The target was the Streptomyces killer toxin-like beta/gamma crystallin domain-containing protein from Actinomycetes, and the binder was a nanobody of 122 residues. No bench test was made: a model predicted the structures and every binding outcome alike. Numbers ran sequentially along each chain as shown, not by an antibody scheme.

Target sequence: MNQRAKRVVLSTLTTVVAAASLTLATTTQASAIDKVPCSSGEFLQIDIHPTHGPTQPLCYANAGTLEFARGWWITKISTGNNRVQWHGDGRWQPDTPINKWTVFTWPNHPGGVSVTGIRIL

Starting binder sequence: QVQLQESGGGLVQPGGSLRLSCSASGSISSILLAGWYRQALGKQRELVANINDNGYTYYIDSVKGRFTISRDNAKNMVYLQMNSLKPEDTAVYFCNAHIASPYGGEPTPQYWGQGTQVTVSS

Modelled complex:
């Protein structure tokens, strides 16, 4: 009797914990880097486009993480005065962050690479 | 290949001015980031100023308002106008450029000039 009730409660708690875990994961990922106008070479600049859309520059300042849904492609990273990683292929890369004042491009991939996150360290 | 060559260094009195030039030659596709670094005797090389392919600039605090970086894309030239020079500006100044390559490498290749001496004597 109590074993069935405990299993139902554990199943409900597991569902609530899973939902709470997803909520905690989303609430612990602050919109942590600041989006800024592309007005200074010191900012992180990414050239990014949606699938089937035009490339646009976006600029960021200050340490933090920004995550995207799938369907975004990055063609250039200009780090400015920041150390940077990007998320693609299921991982943050490169392991050693891209140094300040570095330009990353993908000449063999003119449409860029799939990106799901950018991080200033 | 790509070669960078600086010119315009020399000896100047405090408060004086110099204009450094950097010429990029060889197989130049696009200069994505160009800048000036300096190295004083016994010190590490430090960034002074840079300019990206959108024309946005950055200056270290000690030169801001006195130095101006510019570029001429048609001539593959990068300039540093140095005004109100101080003895602490004495260093070898190096040109640096990040130039696009059609042949891969995720970091864009970068190149350095040989350096030009700037001496501000009090």
């Amino acid at each position: 009797m109590n074993q069935r009730a405990k299993r139902v409660v554990l199943s409900t708690l597991t569902t609530v914990v899973a939902a709470a875990s997803l909520t905690l994961a989303t609430t612990t990922q602050a919109s942590a880097i600041d989006k800024v106008p592309c007005s200074s070479g010191e900012f992180l600049q990414i050239d990014i486009h949606p699938t089937h859309g035009p490339t646009q520059p976006l600029c960021y300042a200050n340490a933090g993480t920004l995550e995207f849904a799938r369907g975004w492609w990055i063609t250039k990273i200009s780090t400015g005065n920041n150390r940077v990683q990007w998320h693609g292929d299921g991982r943050w890369q490169p392991d050693t962050p891209i140094n300040k004042w570095t330009v990353f491009t993908w000449p063999n991939h003119p449409g860029g690479v799939s990106v799901t996150g950018i991080r200033i360290l | 290949q790509v070669q960078l060559q600086e010119s315009g260094g020399g000896l100047v009195q405090p408060g004086g001015s110099l204009r450094l030039s950097c010429s990029a030659s060889g197989s130049i596709s696009s200069i994505l980031l160009a800048g000036w670094y300096r190295q004083a005797l016994g010190k590490q090389r430090e960034l002074v100023a840079n300019i990206n392919d959108n024309g946005y600039t950055y200056y270290i605090d000690s030169v801001k308002g006195r130095f101006t970086i510019s570029r001429d894309n048609a001539k593959n030239m990068v300039y540093l106008q140095m005004n109100s020079l101080k003895p602490e500006d004495t260093a070898v100044y190096f040109c640096n450029a990040h130039i696009a390559s059609p042949y891969g490498g995720e970091p864009t290749p970068q190149y350095w000039g040989q350096g030009t001496q700037v001496t501000v004597s009090s």

In the starting pose, the binder's CDR1 residues Leu32 and Leu33 lay against the target's Val103, and Leu33 also reached the target's Trp101. Framework Leu47 and CDR2 Asn50 and Tyr58 lined the same tryptophan. Elsewhere in CDR2, Asp53 formed a salt bridge with the target's Lys76, Asn54 hydrogen-bonded to Gln45, and Tyr56 covered Cys38, Ser39 and Ser40 while hydrogen-bonding to the backbone of Cys38. Thr57 paired backbone to backbone with the target's Gly41. CDR3 ran along the target loop from Val103 to Trp106, using Glu106, Pro107 and Thr108. This design was the first incumbent.

The first mutant was L32S/G104L/P107G, spanning CDR1 and CDR3. Predicted engagement of the target by this mutant waned sharply, and the incumbent stayed. Ser32 still touched the target's Val103, and Leu104 only brushed Pro107 and Asn108, much as Gly104 had. Gly107 gained backbone hydrogen bonding with Thr105 but gave up the contact Pro107 had made with Phe104. Lost nonpolar surface probably contributed, though the three changes were not separated.

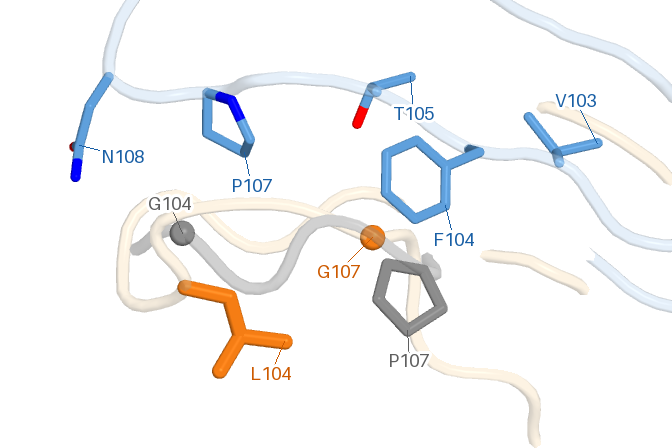
Close-up of P107G and G104L, with old side chains gray, new ones orange and the target's Val103, Phe104, Thr105, Pro107 and Asn108 blue. Here and below, any dashes link polar atoms that lie close in one sampled model; some don't hold up in repeat predictions, and the text doesn't count them.

Looking at Y56W/Y58R, two changes in CDR2, the predicted binding verdict was strongly unfavorable, and the incumbent stayed. Tyr56 had covered the target's Cys38, Ser39 and Ser40, and Tyr58 had rested on Glu42 and Trp101. The model placed neither new side chain reliably, so there were no new contacts to interpret. The larger tryptophan and the charged arginine may have suited these places poorly, but which one did the harm was left open.

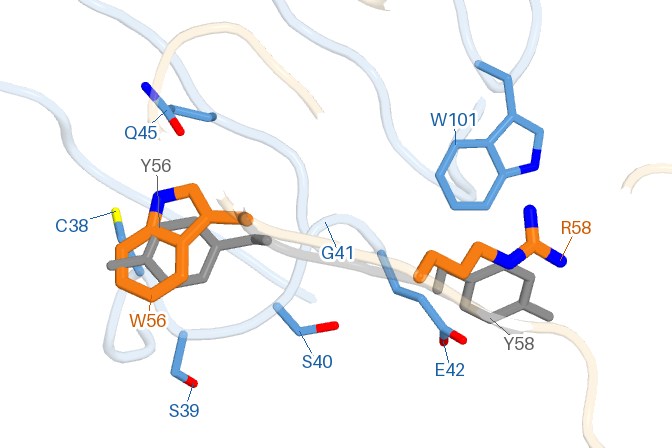
Close-up of Y56W and Y58R beside the target's Cys38, Ser39, Ser40, Gly41, Glu42, Gln45 and Trp101.

Per the model, binding after G104E, relative to the incumbent, moved upward, and the mutant became the new incumbent. Gly104, in CDR3, had only grazed the target's Pro107 and Asn108. Glu104 lay against Trp106, Pro107 and Asn108, and hydrogen-bonded to the backbone of Asn108 and to His109. A polar, charged side chain probably helped by reaching hydrogen-bonding partners that glycine, lacking a side chain, could not.

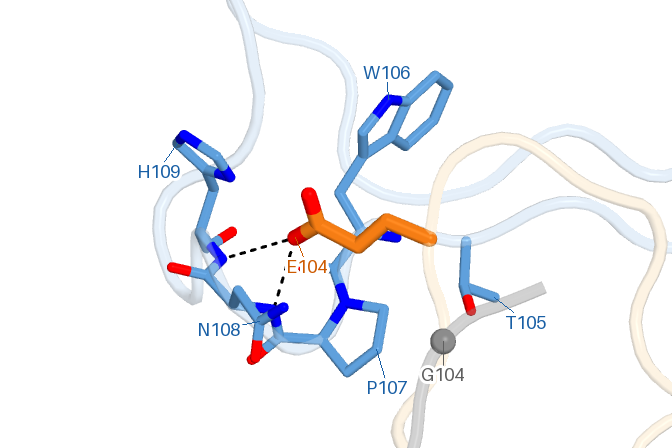
Close-up of G104E, the old binder laid onto the new pose, with the target's Thr105, Trp106, Pro107, Asn108 and His109.

Predicted engagement of the target by the Y103K mutant persisted essentially unchanged, and the incumbent was kept. Tyr103, in CDR3, had made only slight contact with the target's Thr105 and Pro107; Lys103 made similarly slight contact with Pro107 alone. With so little at stake on either side, the swap from aromatic to charged probably mattered little.

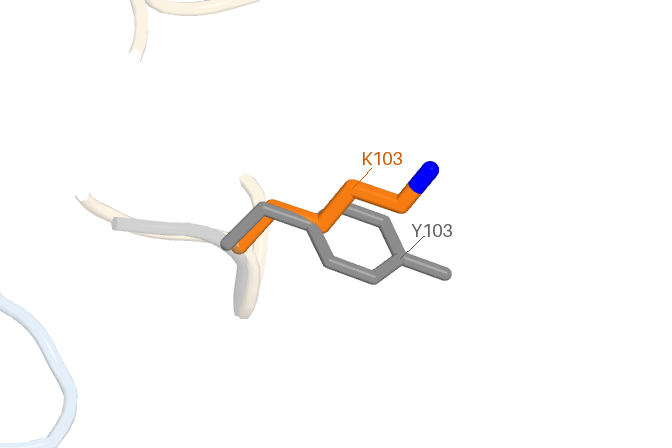
Close-up of Y103K, with no target residue close enough to be drawn.

Looking at E104G/G105P, neighboring changes in CDR3, the predicted binding verdict was unfavorable, and the incumbent remained. Glu104's hydrogen bonds to His109 and the backbone of Asn108 disappeared, along with its cover over Trp106, Pro107 and Asn108. Gly104 and Pro105 each offered only marginal contact with the target's Pro107. The loss of the polar glutamate was a likely cause, although the proline arrived in the same step.

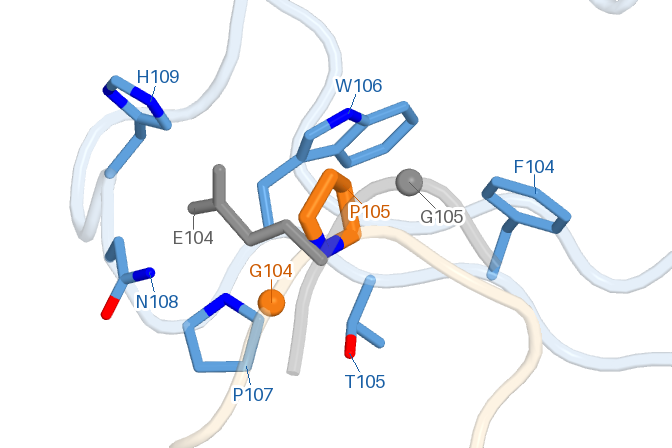
Close-up of E104G and G105P near the target's Phe104, Thr105, Trp106, Pro107, Asn108 and His109.

Per the model, binding after D53L, relative to the incumbent, moved downward, and the change was not carried forward. Asp53, in CDR2, had held a salt bridge with the target's Lys76. Leu53 sat near the same lysine with little contact. Here a single change made the inference fairly direct: an uncharged side chain could not replace the attraction between opposite charges.

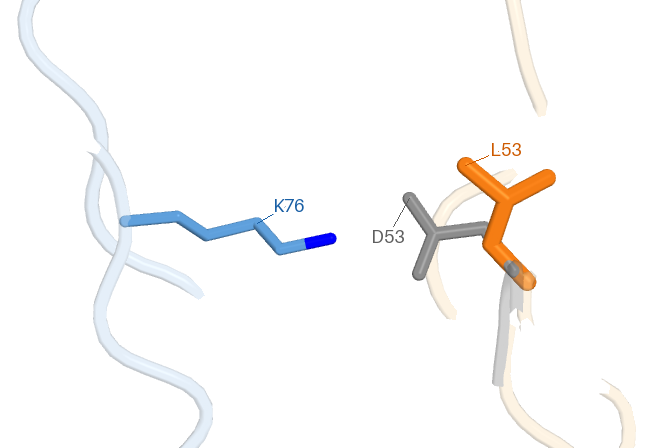
Close-up of D53L beside the target's Lys76.

Predicted engagement of the target by the T108R mutant waned sharply, and the incumbent stayed. Thr108, late in CDR3, had paired with the target's Val103 backbone to backbone, hydrogen-bonded to that backbone through its side chain, and lain against the valine. Arg108 could not be placed reliably. A long, charged side chain was probably a poor substitute for a small one beside valine.

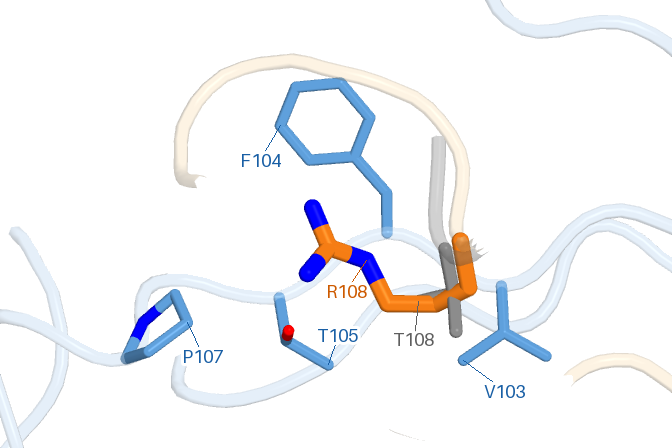
Close-up of T108R with the target's Val103, Phe104, Thr105 and Pro107.

Looking at D53I/Y56F/P102Q, the predicted binding verdict was unfavorable, and nothing was carried forward. Ile53 had little contact with the target's Lys76, and the salt bridge was gone, as with Leu53. Phe56 kept its place over Cys38, Ser39 and Ser40 but lost tyrosine's hydrogen bond to the Cys38 backbone. In CDR3, Gln102 merely skirted Pro107 and Asn108, as Pro102 had. Losing the charge at position 53 probably contributed; the other two effects could not be isolated.

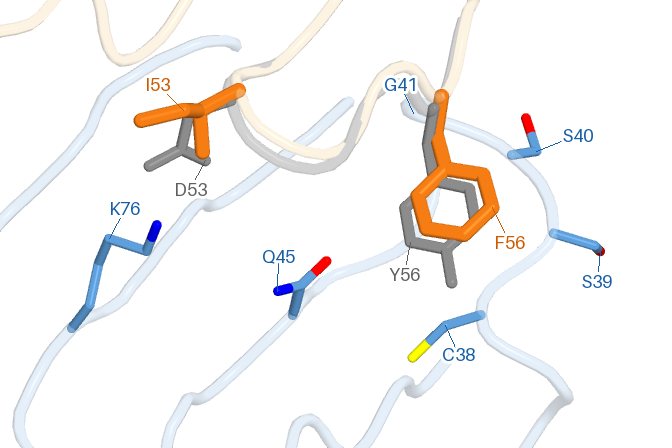
Close-up of Y56F and D53I with the target's Cys38, Ser39, Ser40, Gly41, Gln45 and Lys76.

Per the model, binding after Y56L/E106G, relative to the incumbent, moved upward, and this mutant became the new incumbent. Leu56 gave up the hydrogen bond to the Cys38 backbone and settled over the target's Ser39, Ser40 and Gly41. By then Glu106 had only light contact with Phe104; Gly106 instead formed a backbone pair with Thr105, as did neighboring Gly105. Asn54 lost its hydrogen bond to Gln45. The added backbone bonding may have outweighed the losses, but the two changes were not tested apart.

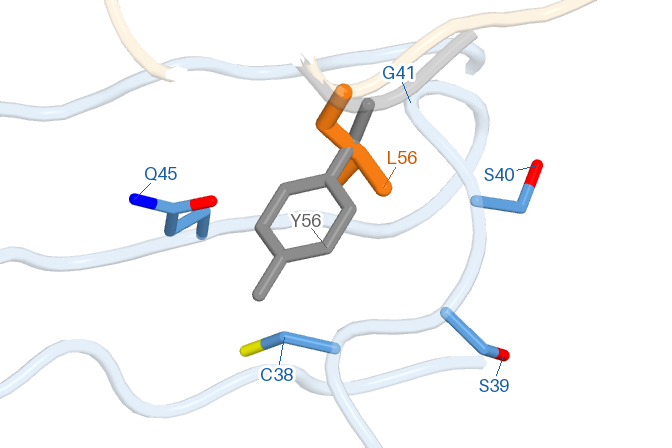
Close-up of Y56L with the target's Cys38, Ser39, Ser40, Gly41 and Gln45.

Predicted engagement of the target by the Y58N/Y103N mutant waned, and the incumbent stayed. Tyr58 had rested on the target's Gly41, Glu42 and Trp101; Asn58 kept Gly41 and Trp101 but not Glu42. Asn103 had only fleeting contact with Pro107 and Asn108. Farther along, Glu104 lost its contacts with Trp106 and Asn108, including the hydrogen bond to the Asn108 backbone. Asparagine's smaller, non-aromatic side chain at position 58 was a plausible cause, not an isolated one.

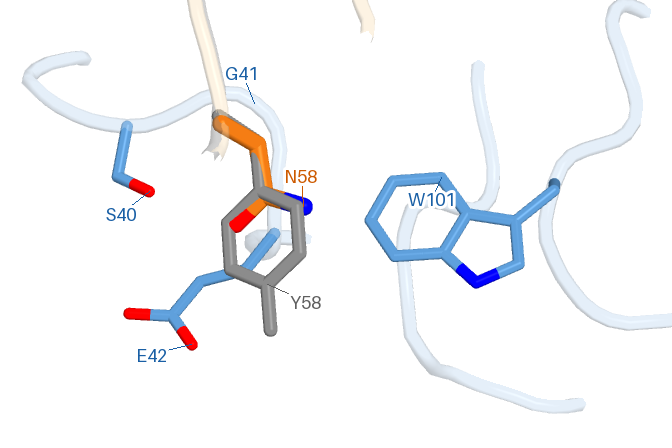
Close-up of Y58N with the target's Ser40, Gly41, Glu42 and Trp101.

Looking at H98Q/E104G/G105P, all in CDR3, the predicted binding verdict was favorable, and the mutant became the new incumbent. His98 had only skimmed the target's Trp101, whereas Gln98 hydrogen-bonded to the backbones of Trp101 and Val103. Gly104 gave up the glutamate's bonds but made one from its own backbone to Asn108. Pro105 lost Gly105's backbone pairing with Thr105 and lay against Phe104 and Trp106. E104G/G105P had fared worse earlier, when Tyr56 and Glu106 were present and His98 was unchanged. Gln98's polar contacts may have tipped the balance, but the changed background may have mattered too.

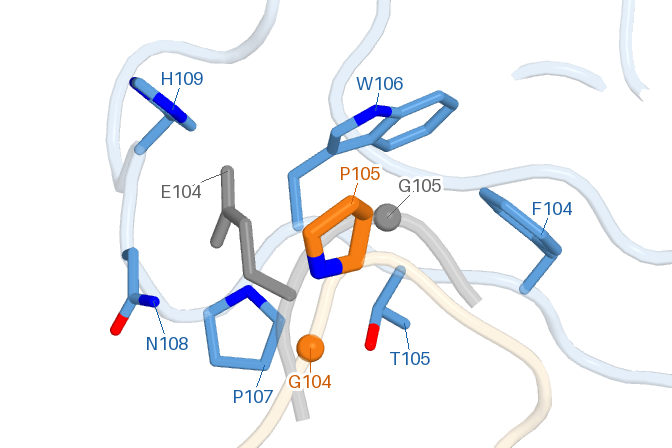
Close-up of E104G and G105P with the target's Phe104, Thr105, Trp106, Pro107, Asn108 and His109.

Per the model, binding after G106S, relative to the incumbent, moved downward, and glycine was kept. Ser106 retained the backbone pair with the target's Thr105, added a side-chain hydrogen bond to that residue's backbone, and touched Phe104. Meanwhile, CDR1 Leu33 lost its contact with Val103. On contacts alone the serine looked no poorer locally, so the drop was not well explained.

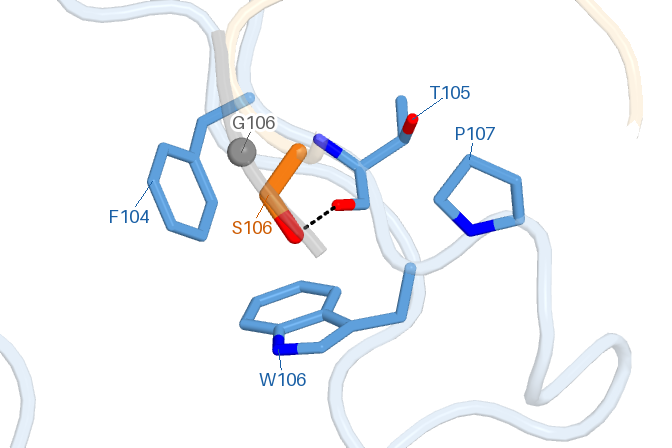
Close-up of G106S with the target's Phe104, Thr105, Trp106 and Pro107.

Predicted engagement of the target by the L56F/Q98H mutant waned, and the incumbent stayed. Phe56 covered the target's Cys38, Ser39 and Ser40, giving up Leu56's contact with Gly41. His98 came near Trp101, Thr102 and Val103 but lacked the backbone hydrogen bonds Gln98 had made. That polar loss probably contributed, though the share owed to phenylalanine was unknown.

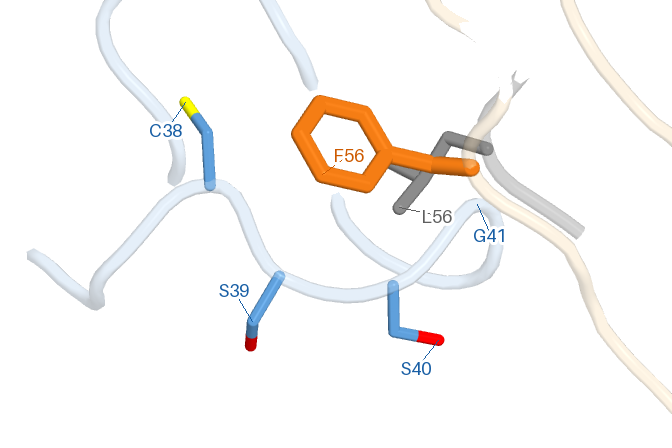
Close-up of L56F with the target's Cys38, Ser39, Ser40 and Gly41.

Looking at L56F/G106E/T108D, the predicted binding verdict was strongly unfavorable, and the incumbent stayed. Phe56 touched only the target's Cys38 and Ser39. Glu106 lost Gly106's backbone pair with Thr105. Asp108 kept its backbone pair with Val103 and hydrogen-bonded to Thr105, but lost threonine's side-chain bond and its contact with the valine. Two added negative charges probably suited this stretch poorly, with the blame unresolved among the three changes.

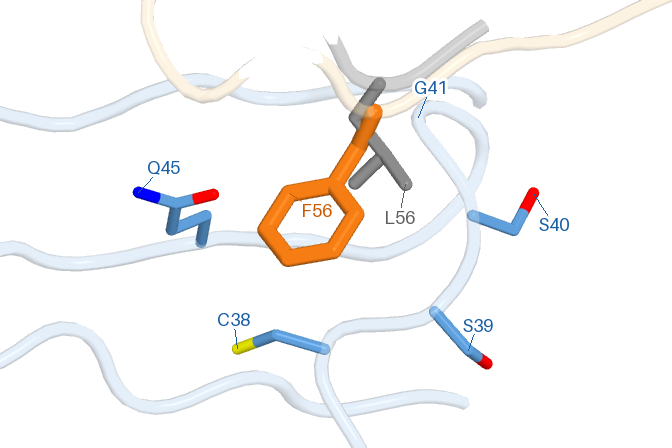
Close-up of L56F with the target's Cys38, Ser39, Ser40, Gly41 and Gln45.

Per the model, binding after L32I/N54F, relative to the incumbent, moved downward, and neither change was kept. Ile32 still lay against the target's Val103, as Leu32 had. Phe54 came only marginally near Gln45 and Lys76, where Asn54 had approached Gln45. Tyr58 gained contact with Gly41, while Gly104 lost its backbone hydrogen bond to Asn108. These modest shifts did not clearly account for the result.

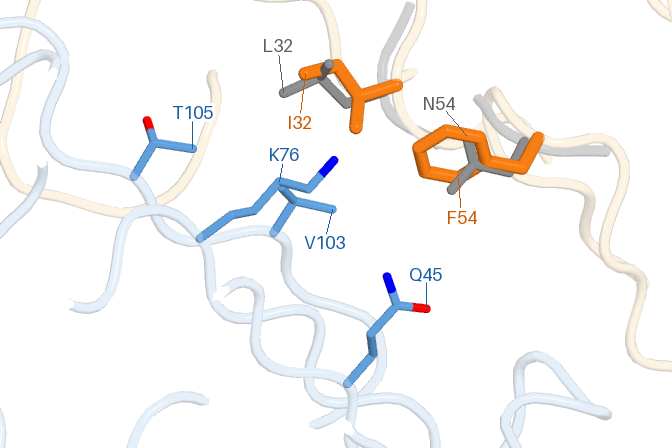
Close-up of L32I and N54F with the target's Gln45, Lys76, Val103 and Thr105.

Predicted engagement of the target by the G104F/G106F mutant waned sharply, and the incumbent stayed. Phe104 found no lasting contact, and Gly104's backbone bond to Asn108 was lost. Phe106 lay against the target's Phe104 and Trp106, but the backbone pair with Thr105 was gone. Pro105 also left Trp106, and Pro107 left Thr102. Two bulky side chains in place of glycines probably disturbed the loop's fit.

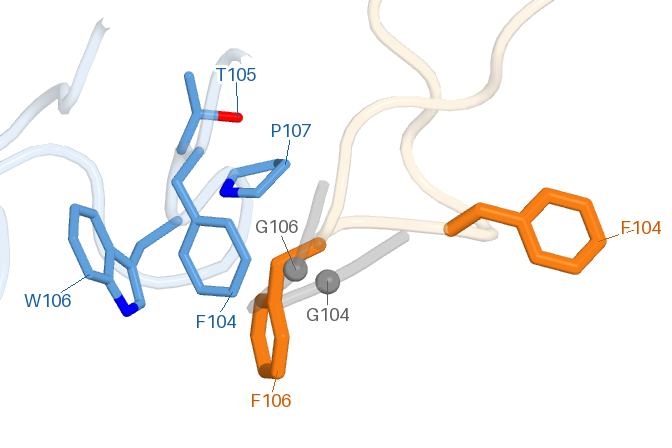
Close-up of G106F and G104F with the target's Phe104, Thr105, Trp106 and Pro107.

Looking at L56I/Q98Y/G106D, the predicted binding verdict was strongly unfavorable, and the incumbent stayed. Ile56 touched only the target's Ser40. Tyr98 kept a hydrogen bond to the Trp101 backbone and added contacts with Thr102 and Val103. Asp106 gained contacts with Trp106, Pro107 and Asn108 and a hydrogen bond to His109, but the backbone pairs of Gly106 with Thr105 and of Thr108 with Val103 were lost. Those losses may have outweighed the gains; no single change could be blamed.

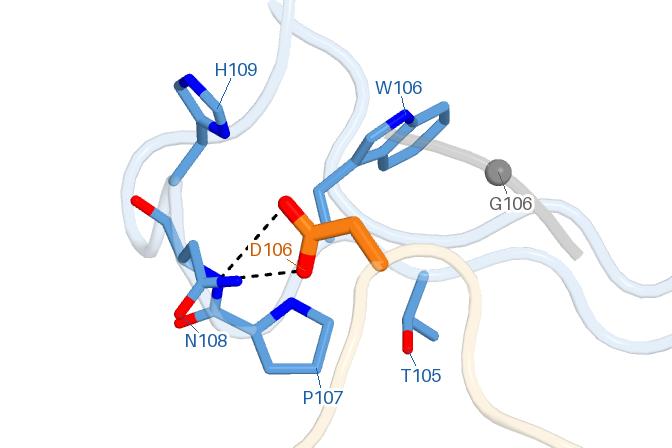
Close-up of G106D, the old binder laid onto the new pose, with the target's Thr105, Trp106, Pro107, Asn108 and His109.

The overall best was therefore the H98Q/E104G/G105P mutant. It differed from the starting design by Y56L, H98Q, G105P and E106G, position 104 having returned to glycine, and was predicted to bind far better than that design.

Final binder sequence: QVQLQESGGGLVQPGGSLRLSCSASGSISSILLAGWYRQALGKQRELVANINDNGLTYYIDSVKGRFTISRDNAKNMVYLQMNSLKPEDTAVYFCNAQIASPYGPGPTPQYWGQGTQVTVSS

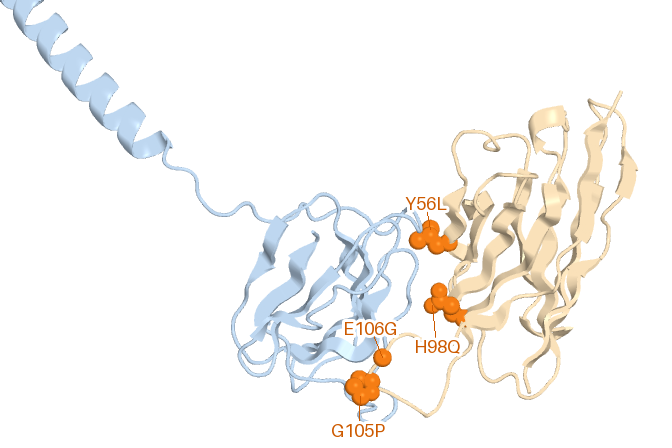
The whole final complex, target pale blue and binder pale orange, with the side chains that differ from the start as orange spheres.

For this target, the predictions favored an acidic residue at binder position 53, facing Lys76; leucine alone there was worse, and isoleucine lost in company. They favored a small, polar threonine at 108 against Val103: arginine alone was much worse, and aspartate lost in a combination. Glycine was favored at 106, beside Thr105. Serine alone was worse there, and glutamate, phenylalanine and aspartate all lost in combinations.

Other lessons were less certain. Leucine at 56 and glutamine at 98 belonged to the best design, but neither was tested alone. Tyrosine at 58, facing Glu42 and Trp101, was the safer choice, since arginine and asparagine lost in company. Leucine at 32 and proline at 107 offered nonpolar contact with Val103 and Phe104, and their replacements also lost only in combinations. Positions 104 and 105 depended on context: glutamate at 104 helped early, while glycine there with proline at 105 succeeded only later, alongside glutamine at 98. Position 103 tolerated lysine. Above all, the predictions cautioned against giving up the Lys76 salt bridge, or putting bulk or charge at 106 and 108, where CDR3 ran backbone to backbone with the target.